# Fitting a nanobody to a helix-and-loop surface

The chemical problem at this site is a mixed surface: aromatic and aliphatic side chains that favor burial lie beside glutamates, asparagines and loop backbone that need polar partners. The target is the XRE-family helix-turn-helix domain of a DNA-binding transcriptional regulator from Bacillales, and the binder is a nanobody.

Target sequence: MRHWLIIARTEGEVSFTQEEIATKVNVKRQYYGMIEKGTRTPSVSLAKRIANILNFNWVIFFDSKGNNMLLSEADLHRKSEYKSDIS

Starting nanobody: QVQLQESGGGVVGPGGSLRLACAFSGRTDSILGNAWFRQTPGEERDFVAAIGAKSGKPSYGDFVEGRFTITRDNAKNTVNLQMNFLKPEDTADYYCAAIVKEPDGNLVAYWGQGTQVTVSS

A model of the two together, with the target as the first chain:
Amino acid sequence: MRHWLIIARTEGEVSFTQEEIATKVNVKRQYYGMIEKGTRTPSVSLAKRIANILNFNWVIFFDSKGNNMLLSEADLHRKSEYKSDIS
Amino acid sequence: QVQLQESGGGVVGPGGSLRLACAFSGRTDSILGNAWFRQTPGEERDFVAAIGAKSGKPSYGDFVEGRFTITRDNAKNTVNLQMNFLKPEDTADYYCAAIVKEPDGNLVAYWGQGTQVTVSS
């Protein structure tokens, strides 16, 4: 379950249903639901489209820590190093 | 940064109730949602409940089966977990978390130190 994705969809400046996001990124609602459930991993292209609509950094889709929503203070230090590597 | 502190853990008999509280402080306006996880020794943390900061919409792990209720008090900067009909299987350390959107768009979780719940037969 990608709890962070569910929260990003419902608690951002604009709140969306699963159907609304699925339509905007051109997938079936059930497929988008599997992405939120964690049973499907989106392509990089799809991850970027979702993240753009929800206004977050798409890289979290491919970070093992982000998928579990279990980032610690130690993970914050690794996040800083990770961000430095990306930029 | 966000700081979290859990309280309300303890020892109860089967069928009993406990109310966990989590006080959060710091950049609380950046919190998108709050969650509770639990952990037994040697196991990964297990999802208990989450609540949206804006919507107040709760969600629960399958094992909860209607026994727990998560609530958020924006005025007091607390999130609570009411636990009813407790079973020995609910014995664990319970951790509070805040899901935060950083200014750069990254999503991160901040964790409390945990509070022990023990349900003894």
């Amino acid at each position: 379950m990608r709890h962070w994705l569910i929260i990003a969809r419902t608690e951002g400046e604009v709140s969306f249903t699963q159907e609304e996001i699925a339509t905007k990124v051109n997938v079936k609602r059930q497929y988008y639901g599997m992405i939120e459930k964690g049973t499907r991993t989106p392509s990089v292209s799809l991850a970027k489209r979702i993240a753009n609509i929800l206004n977050f950094n798409w890289v979290i889709f491919f970070d093992s820590k982000g998928n579990n929503m279990l980032l610690s203070e130690a993970d914050l230090h690794r996040k800083s190093e990770y961000k430095s590597d990306i930029s | 940064q966000v700081q979290l502190q859990e309280s309300g853990g303890g020892v109860v008999g089967p069928g009993g109730s406990l109310r966990l509280a989590c006080a959060f402080s710091g950049r609380t306006d950046s919190i998108l949602g709050n969650a509770w996880f639990r952990q037994t020794p040697g196991e990964e943390r297990d999802f208990v409940a989450a609540i949206g900061a804006k919507s107040g919409k709760p969600s629960y792990g399958d094992f909860v089966e209607g026994r727990f209720t998560i609530t958020r008090d924006n005025a007091k900067n607390t999130v609570n977990l009411q636990m009813n009909f407790l079973k020995p299987e609910d014995t664990a350390d319970y951790y509070c978390a805040a899901i935060v959107k950083e200014p750069d768009g990254n999503l991160v979780a901040y964790w409390g130190q945990g509070t022990q719940v023990t349900v003894s037969s």

Nothing here is measured in a lab: both the structures and the effects on binding are computed. Numbering runs sequentially along each chain, without an antibody scheme. Each candidate is compared with the parent, the best design so far.

## G to L at position 105

Binder G105, in CDR3, makes a backbone-to-backbone hydrogen bond with target N57. The bottom line is much improved predicted binding, and this candidate becomes the parent. Leucine keeps that bond and packs against target N55 and F56 as the pose shifts, probably covering surface that glycine leaves bare.

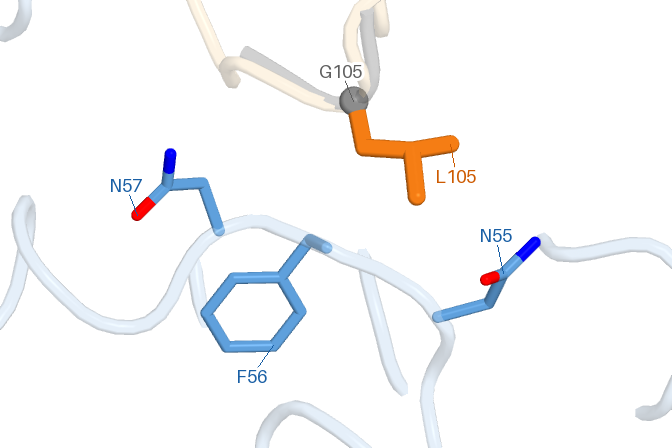
G to L at position 105 beside target N55, F56 and N57, with the old side chain gray, the new one orange and target residues blue. Throughout, dashed lines are the polar contacts of just the one model drawn; the discussion ignores those that don't recur across predictions.

## S to T at position 55

Binder S55, in CDR2, hydrogen-bonds to target E11 through backbone and side chain. With threonine, the binder is expected to bind about as tightly, so the parent stays. Both bonds survive, and the added packing on E11 seems to count for little.

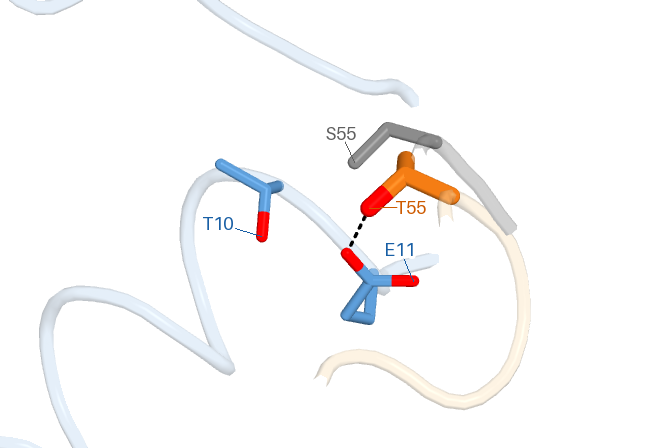
S to T at position 55, with target T10 and E11.

## L to M at position 32, G to I at 52, L to F at 105

Binder L32, in CDR1, rests on target I7 and E11, which G52 in CDR2 only grazes; L105 covers target N55 and F56. The computed call is that binding is sharply down. No reliable pose emerges, so crowding is only a guess and no single substitution can be blamed.

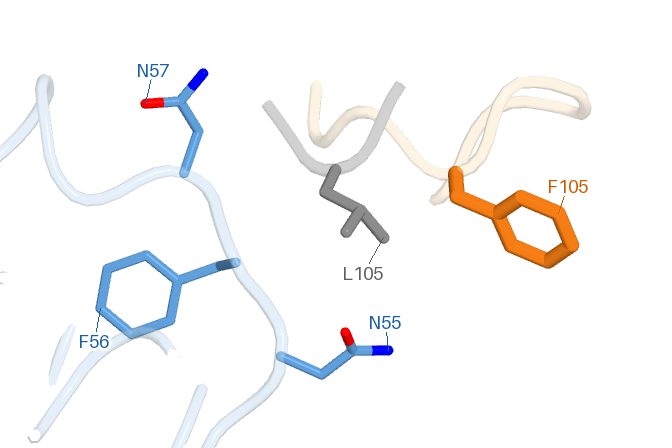
L to F at position 105, overlaid on the parent's pose with target N55, F56 and N57.

## S to T at position 55, E to D at 102, A to W at 109

Binder S55 bonds to target E11. In CDR3, E102 has no stable contact, while A109 touches target M69 and pairs with the backbone of L70 and S72. The prediction is improved binding, and all three substitutions carry forward.

The pose shifts, and W109 trades those backbone bonds for packing on target W4 and M69. Binder I99 also reaches W4. Since T55 alone changes little and D102 makes no lasting contact, the indole is the likeliest contributor, though it is not isolated here.

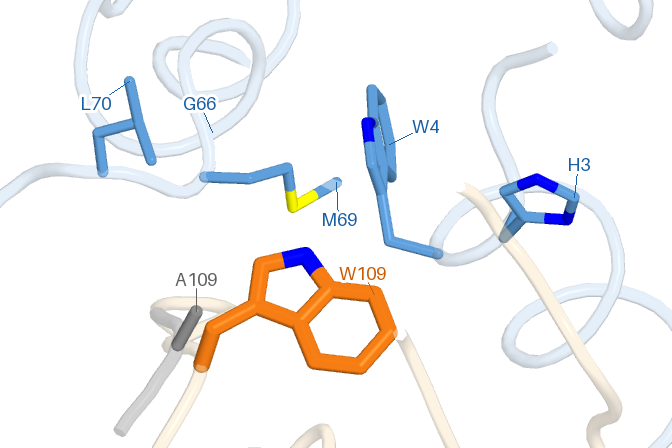
A to W at position 109, with target H3, W4, G66, M69 and L70.

## P to T at position 58, V to E at 108

Neither binder P58 in CDR2 nor V108 in CDR3 holds a steady contact in this parent. With both replaced, the binder is expected to bind about as tightly, and neither change is kept. The new side chains also stay clear of the target, which may explain the tolerance.

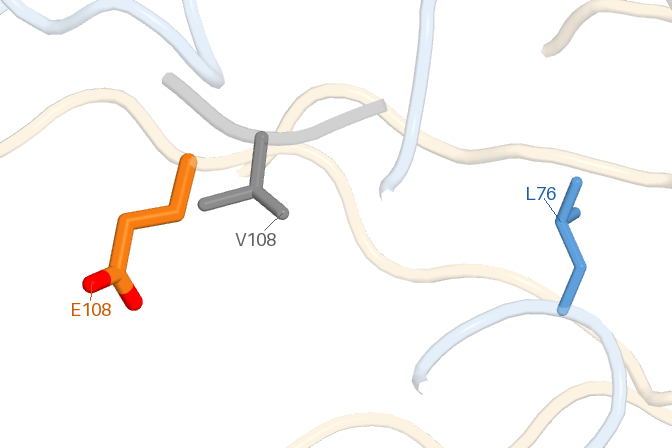
V to E at position 108, with target L76.

## L to I at position 32, G to P at 52, L to R at 105

Binder L32 packs on target E11, G52 skims it, and L105 lies against target N55 and F56. Here the predicted binding is far down. Yet in a shifted pose I32 adds target I7, P52 meets T10 and E11, and R105 hydrogen-bonds to N55. These contacts do not explain the loss; proline may strain CDR2, or arginine may be costly to desolvate.

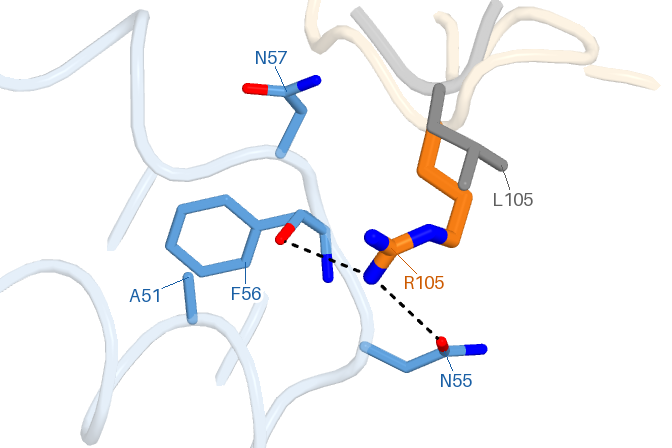
L to R at position 105, the old binder overlaid on the new pose, with target A51, N55, F56 and N57.

## I to L at position 99, V to E at 108

Binder I99, in CDR3, packs on target W4 and I7, while V108 has no regular partner. The modelled result is improved binding, making this the parent. L99 touches the same residues and E108 remains unengaged, but the pose shifts and binder framework R45 reaches target L71. Leucine's different branching may fit the helix better.

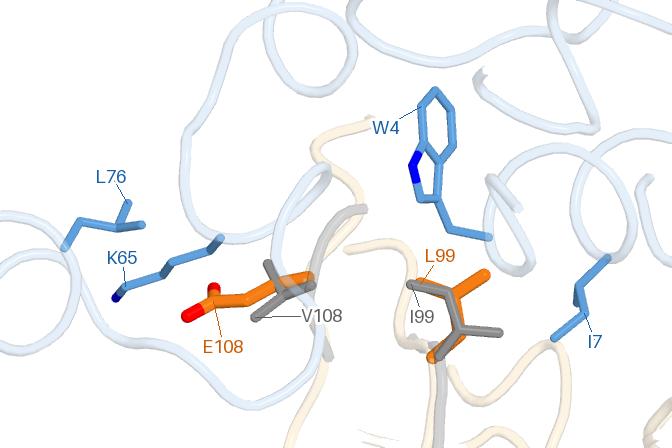
I to L at position 99 and V to E at 108, with target W4, I7, K65 and L76.

## G to K at position 33, K to Y at 54

Binder G33, in CDR1, brushes target I7. K54, in CDR2, packs on target E11, bonds to it through its own backbone, and reaches the backbone of G12 and E13. With these substitutions, the binder is expected to bind far less tightly. There is no trustworthy pose; lysine may not fit at 33, or tyrosine may fail to replace the loop bonds.

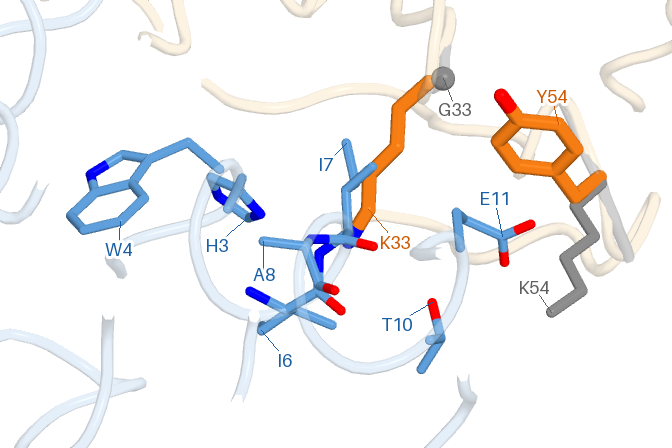
K to Y at position 54 and G to K at 33, overlaid on the parent's pose with target H3, W4, I6, I7, A8, T10 and E11.

## A to S at position 53, K to R at 54, L to Y at 107

Binder A53 grazes target E11, K54 grips the E11–E13 stretch, and L107 in CDR3 sits against target W4, F56 and I60. The computed call has binding steeply down. S53 stays marginal, Y107 adds target A8, and R54 bonds to the T10 and G12 backbone. Binder K101 loses the salt bridge to target E13 that it makes in the parent, so the larger side chains may disturb the polar network.

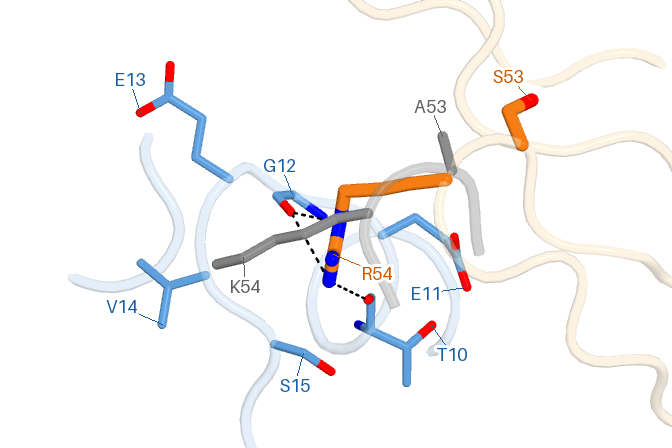
K to R at position 54 and A to S at 53, with target T10 through S15.

## L to Y at position 32, K to Q at 54, L to I at 99

Binder L32 and K54 flank target E11, and L99 contacts target W4 and I7. The bottom line is much poorer predicted binding. Y32 adds target G12 and I99 keeps the same partners, but the pose moves and Q54 misses the G12 and E13 backbone. Losing lysine's charge and reach plausibly contributes.

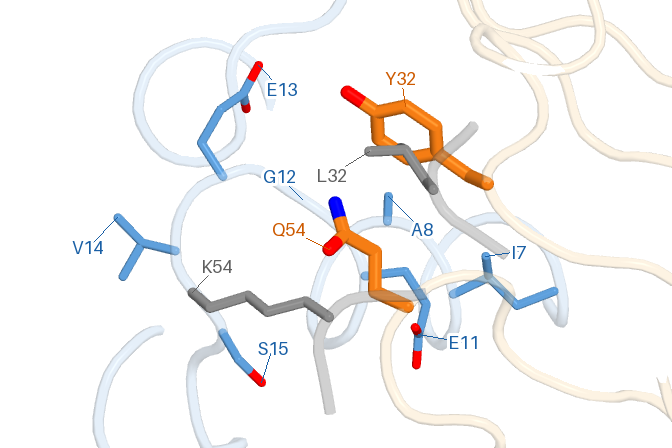
K to Q at position 54 and L to Y at 32, with target I7, A8 and E11 through S15.

## L to I at position 99

Binder L99 lies on target W4 and I7. With this reversion alone, the binder is expected to bind less tightly. The partners are unchanged, suggesting that shape matters: isoleucine branches nearer the backbone and may nestle less well. This supports leucine's part in the earlier gain.

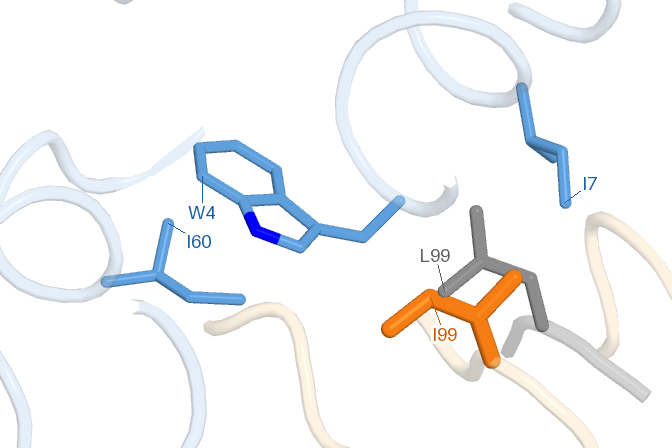
L to I at position 99, with target W4, I7 and I60.

## A to H at position 53, K to E at 54, L to F at 107

Binder A53 skims target E11, K54 bonds to the adjoining loop, and L107 packs on target W4, F56 and I60. Predicted binding is down by a wide margin. H53 gains a backbone bond to E11 and F107 reaches target A8, but E54 loses the loop bonds and binder K101 its salt bridge. A carboxylate near target E11 and E13 is probably repelled, though the ring at 107 could also contribute.

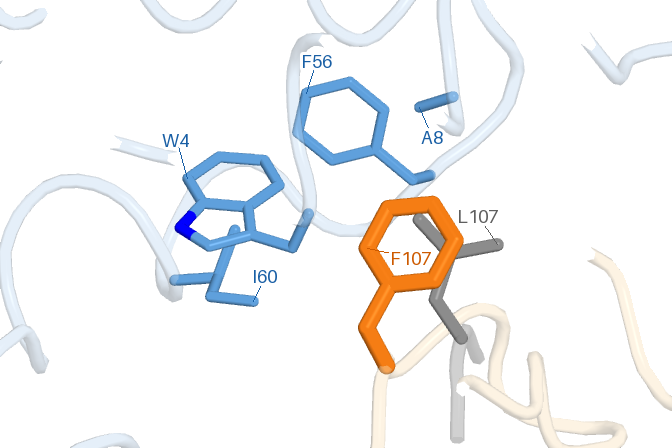
L to F at position 107, with target W4, A8, F56 and I60.

## K to T at position 101

Binder K101, in CDR3, forms a salt bridge with target E13 and a hydrogen bond to the N55 backbone. The prediction comes out as poorer binding. Threonine makes neither contact, presumably being too short and uncharged.

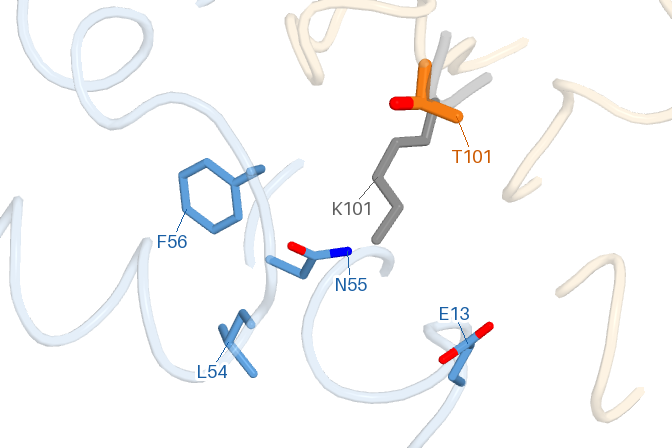
K to T at position 101, with target E13, L54, N55 and F56.

## G to H at position 52, K to H at 54, K to N at 101

Binder G52 barely meets target E11, while K54 and K101 engage the backbone and side chain of target E13, respectively. With this trio, the binder is expected to bind much less tightly. Both histidines bond to E11 and N101 keeps the target N55 bond, but the pose shifts and binder T55 loses part of its hold. The new bonds apparently cannot make up for both E13 contacts.

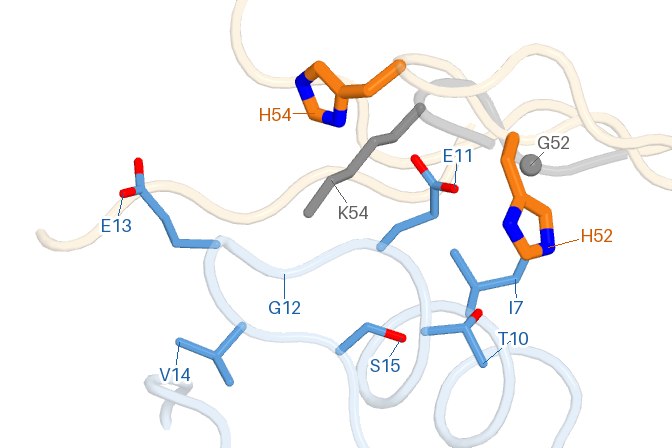
K to H at position 54 and G to H at 52, with target I7 and T10 through S15.

## W to M at position 109

Binder W109 spans target W4 and M69. The computed call is that binding is down. Methionine finds no steady contact, the pose shifts, and framework F37 and R45 lose target M69 and L71, respectively. The broad, rigid indole probably braces this side of the interface.

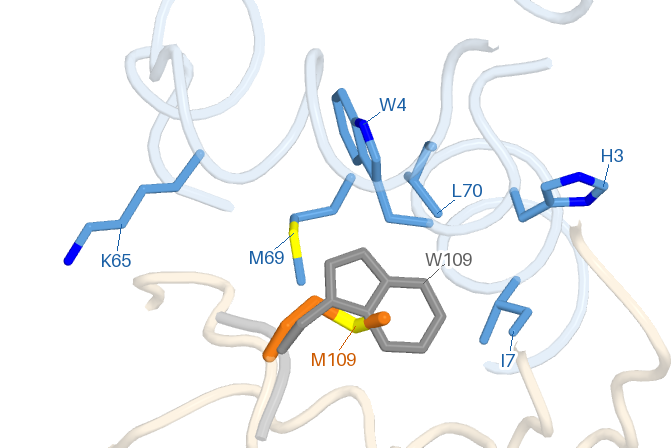
W to M at position 109, with target H3, W4, I7, K65, M69 and L70.

## T to P at position 55, D to W at 104, L to T at 107

Binder T55 bonds to target E11, D104 in CDR3 grazes target N57, and L107 covers target W4, F56 and I60. The bottom line is far poorer predicted binding. P55 and W104 hold no contacts, and T107 keeps only I60. Proline lacks both hydroxyl and backbone NH, and threonine is small, so polar and nonpolar anchors probably suffer together.

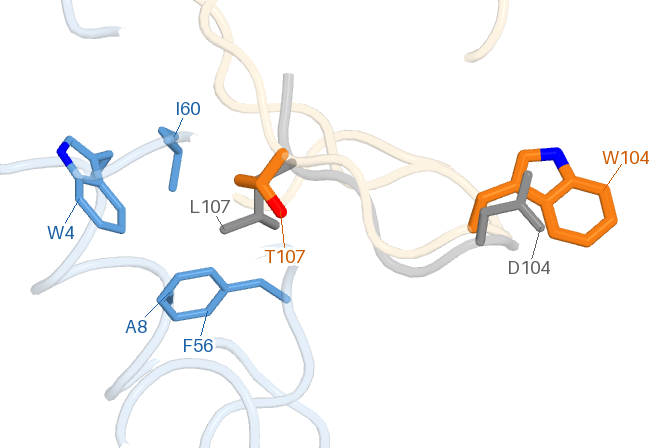
L to T at position 107 and D to W at 104, with target W4, A8, F56 and I60.

## K to H at position 101

Binder K101 links target E13 and N55. With histidine, the binder is expected to bind less tightly. The N55 backbone bond survives but the salt bridge goes, as it does with threonine, pointing to a need for a long, positively charged side chain.

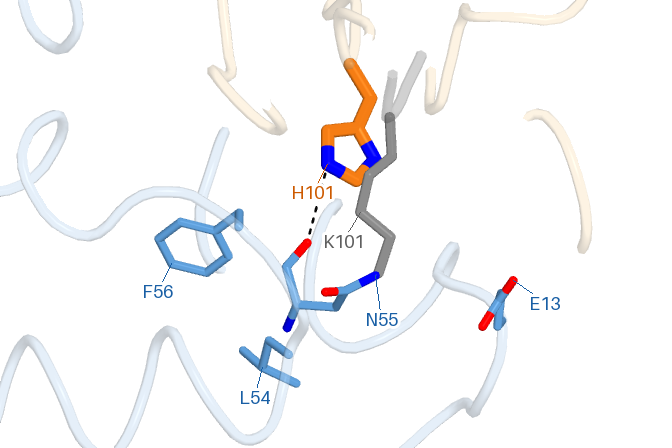
K to H at position 101, with target E13, L54, N55 and F56.

## D to S at position 29, D to N at 104

Binder D29, in CDR1, has no steady partner, and D104 only brushes target N57. Predicted binding is essentially flat, so the parent stays. Both positions remain peripheral, which probably explains the tolerance, although the pose shifts and binder W109 loses target M69.

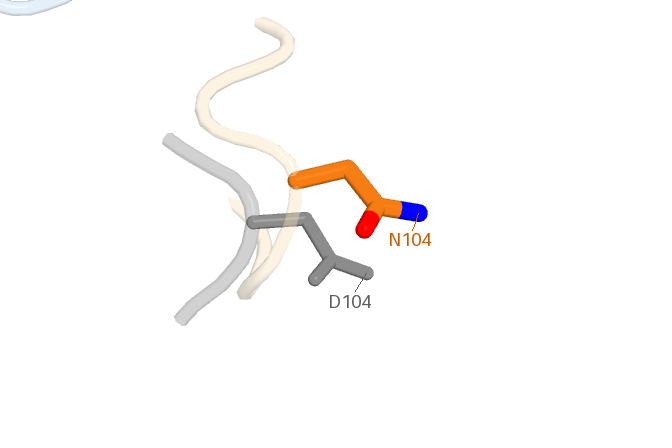
D to N at position 104, with no target residue near enough to draw.

## What this target wants

The best design is the candidate that introduces L99 and E108, also carrying T55, D102, L105 and W109. It has a confidently modelled interface and is predicted to bind far better than the starting nanobody.

Final sequence: QVQLQESGGGVVGPGGSLRLACAFSGRTDSILGNAWFRQTPGEERDFVAAIGAKTGKPSYGDFVEGRFTITRDNAKNTVNLQMNFLKPEDTADYYCAALVKDPDLNLEWYWGQGTQVTVSS

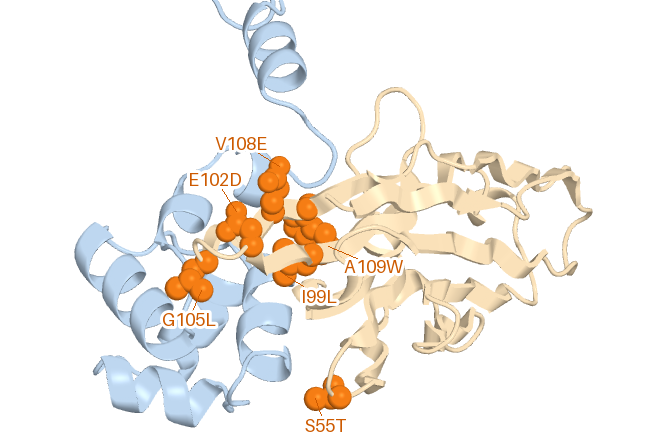
The final complex, target pale blue and binder pale orange, with side chains that differ from the start as orange spheres.

The predictions favor a nonpolar CDR3 face: leucine at binder position 99 against target W4 and I7, leucine at 105 over N55 and F56, and tryptophan at 109 across W4 and M69. Binder L107 fills in between target W4, F56 and I60, while framework F37, R45 and W111 cover target M69 to L71.

Around target E11 to E13, they favor lysine at binder 101 for the salt bridge, serine or threonine at 55, and apparently lysine at 54. Binder positions 29, 58, 102 and 108 look permissive for the substitutions tried.

The predictions argue against isoleucine at 99, methionine at 109 and losing the charge at 101. Replacing binder L32, G52, K54 or L107 also looks risky, though each is tested only alongside other substitutions. Extra contacts alone do not ensure better predicted binding.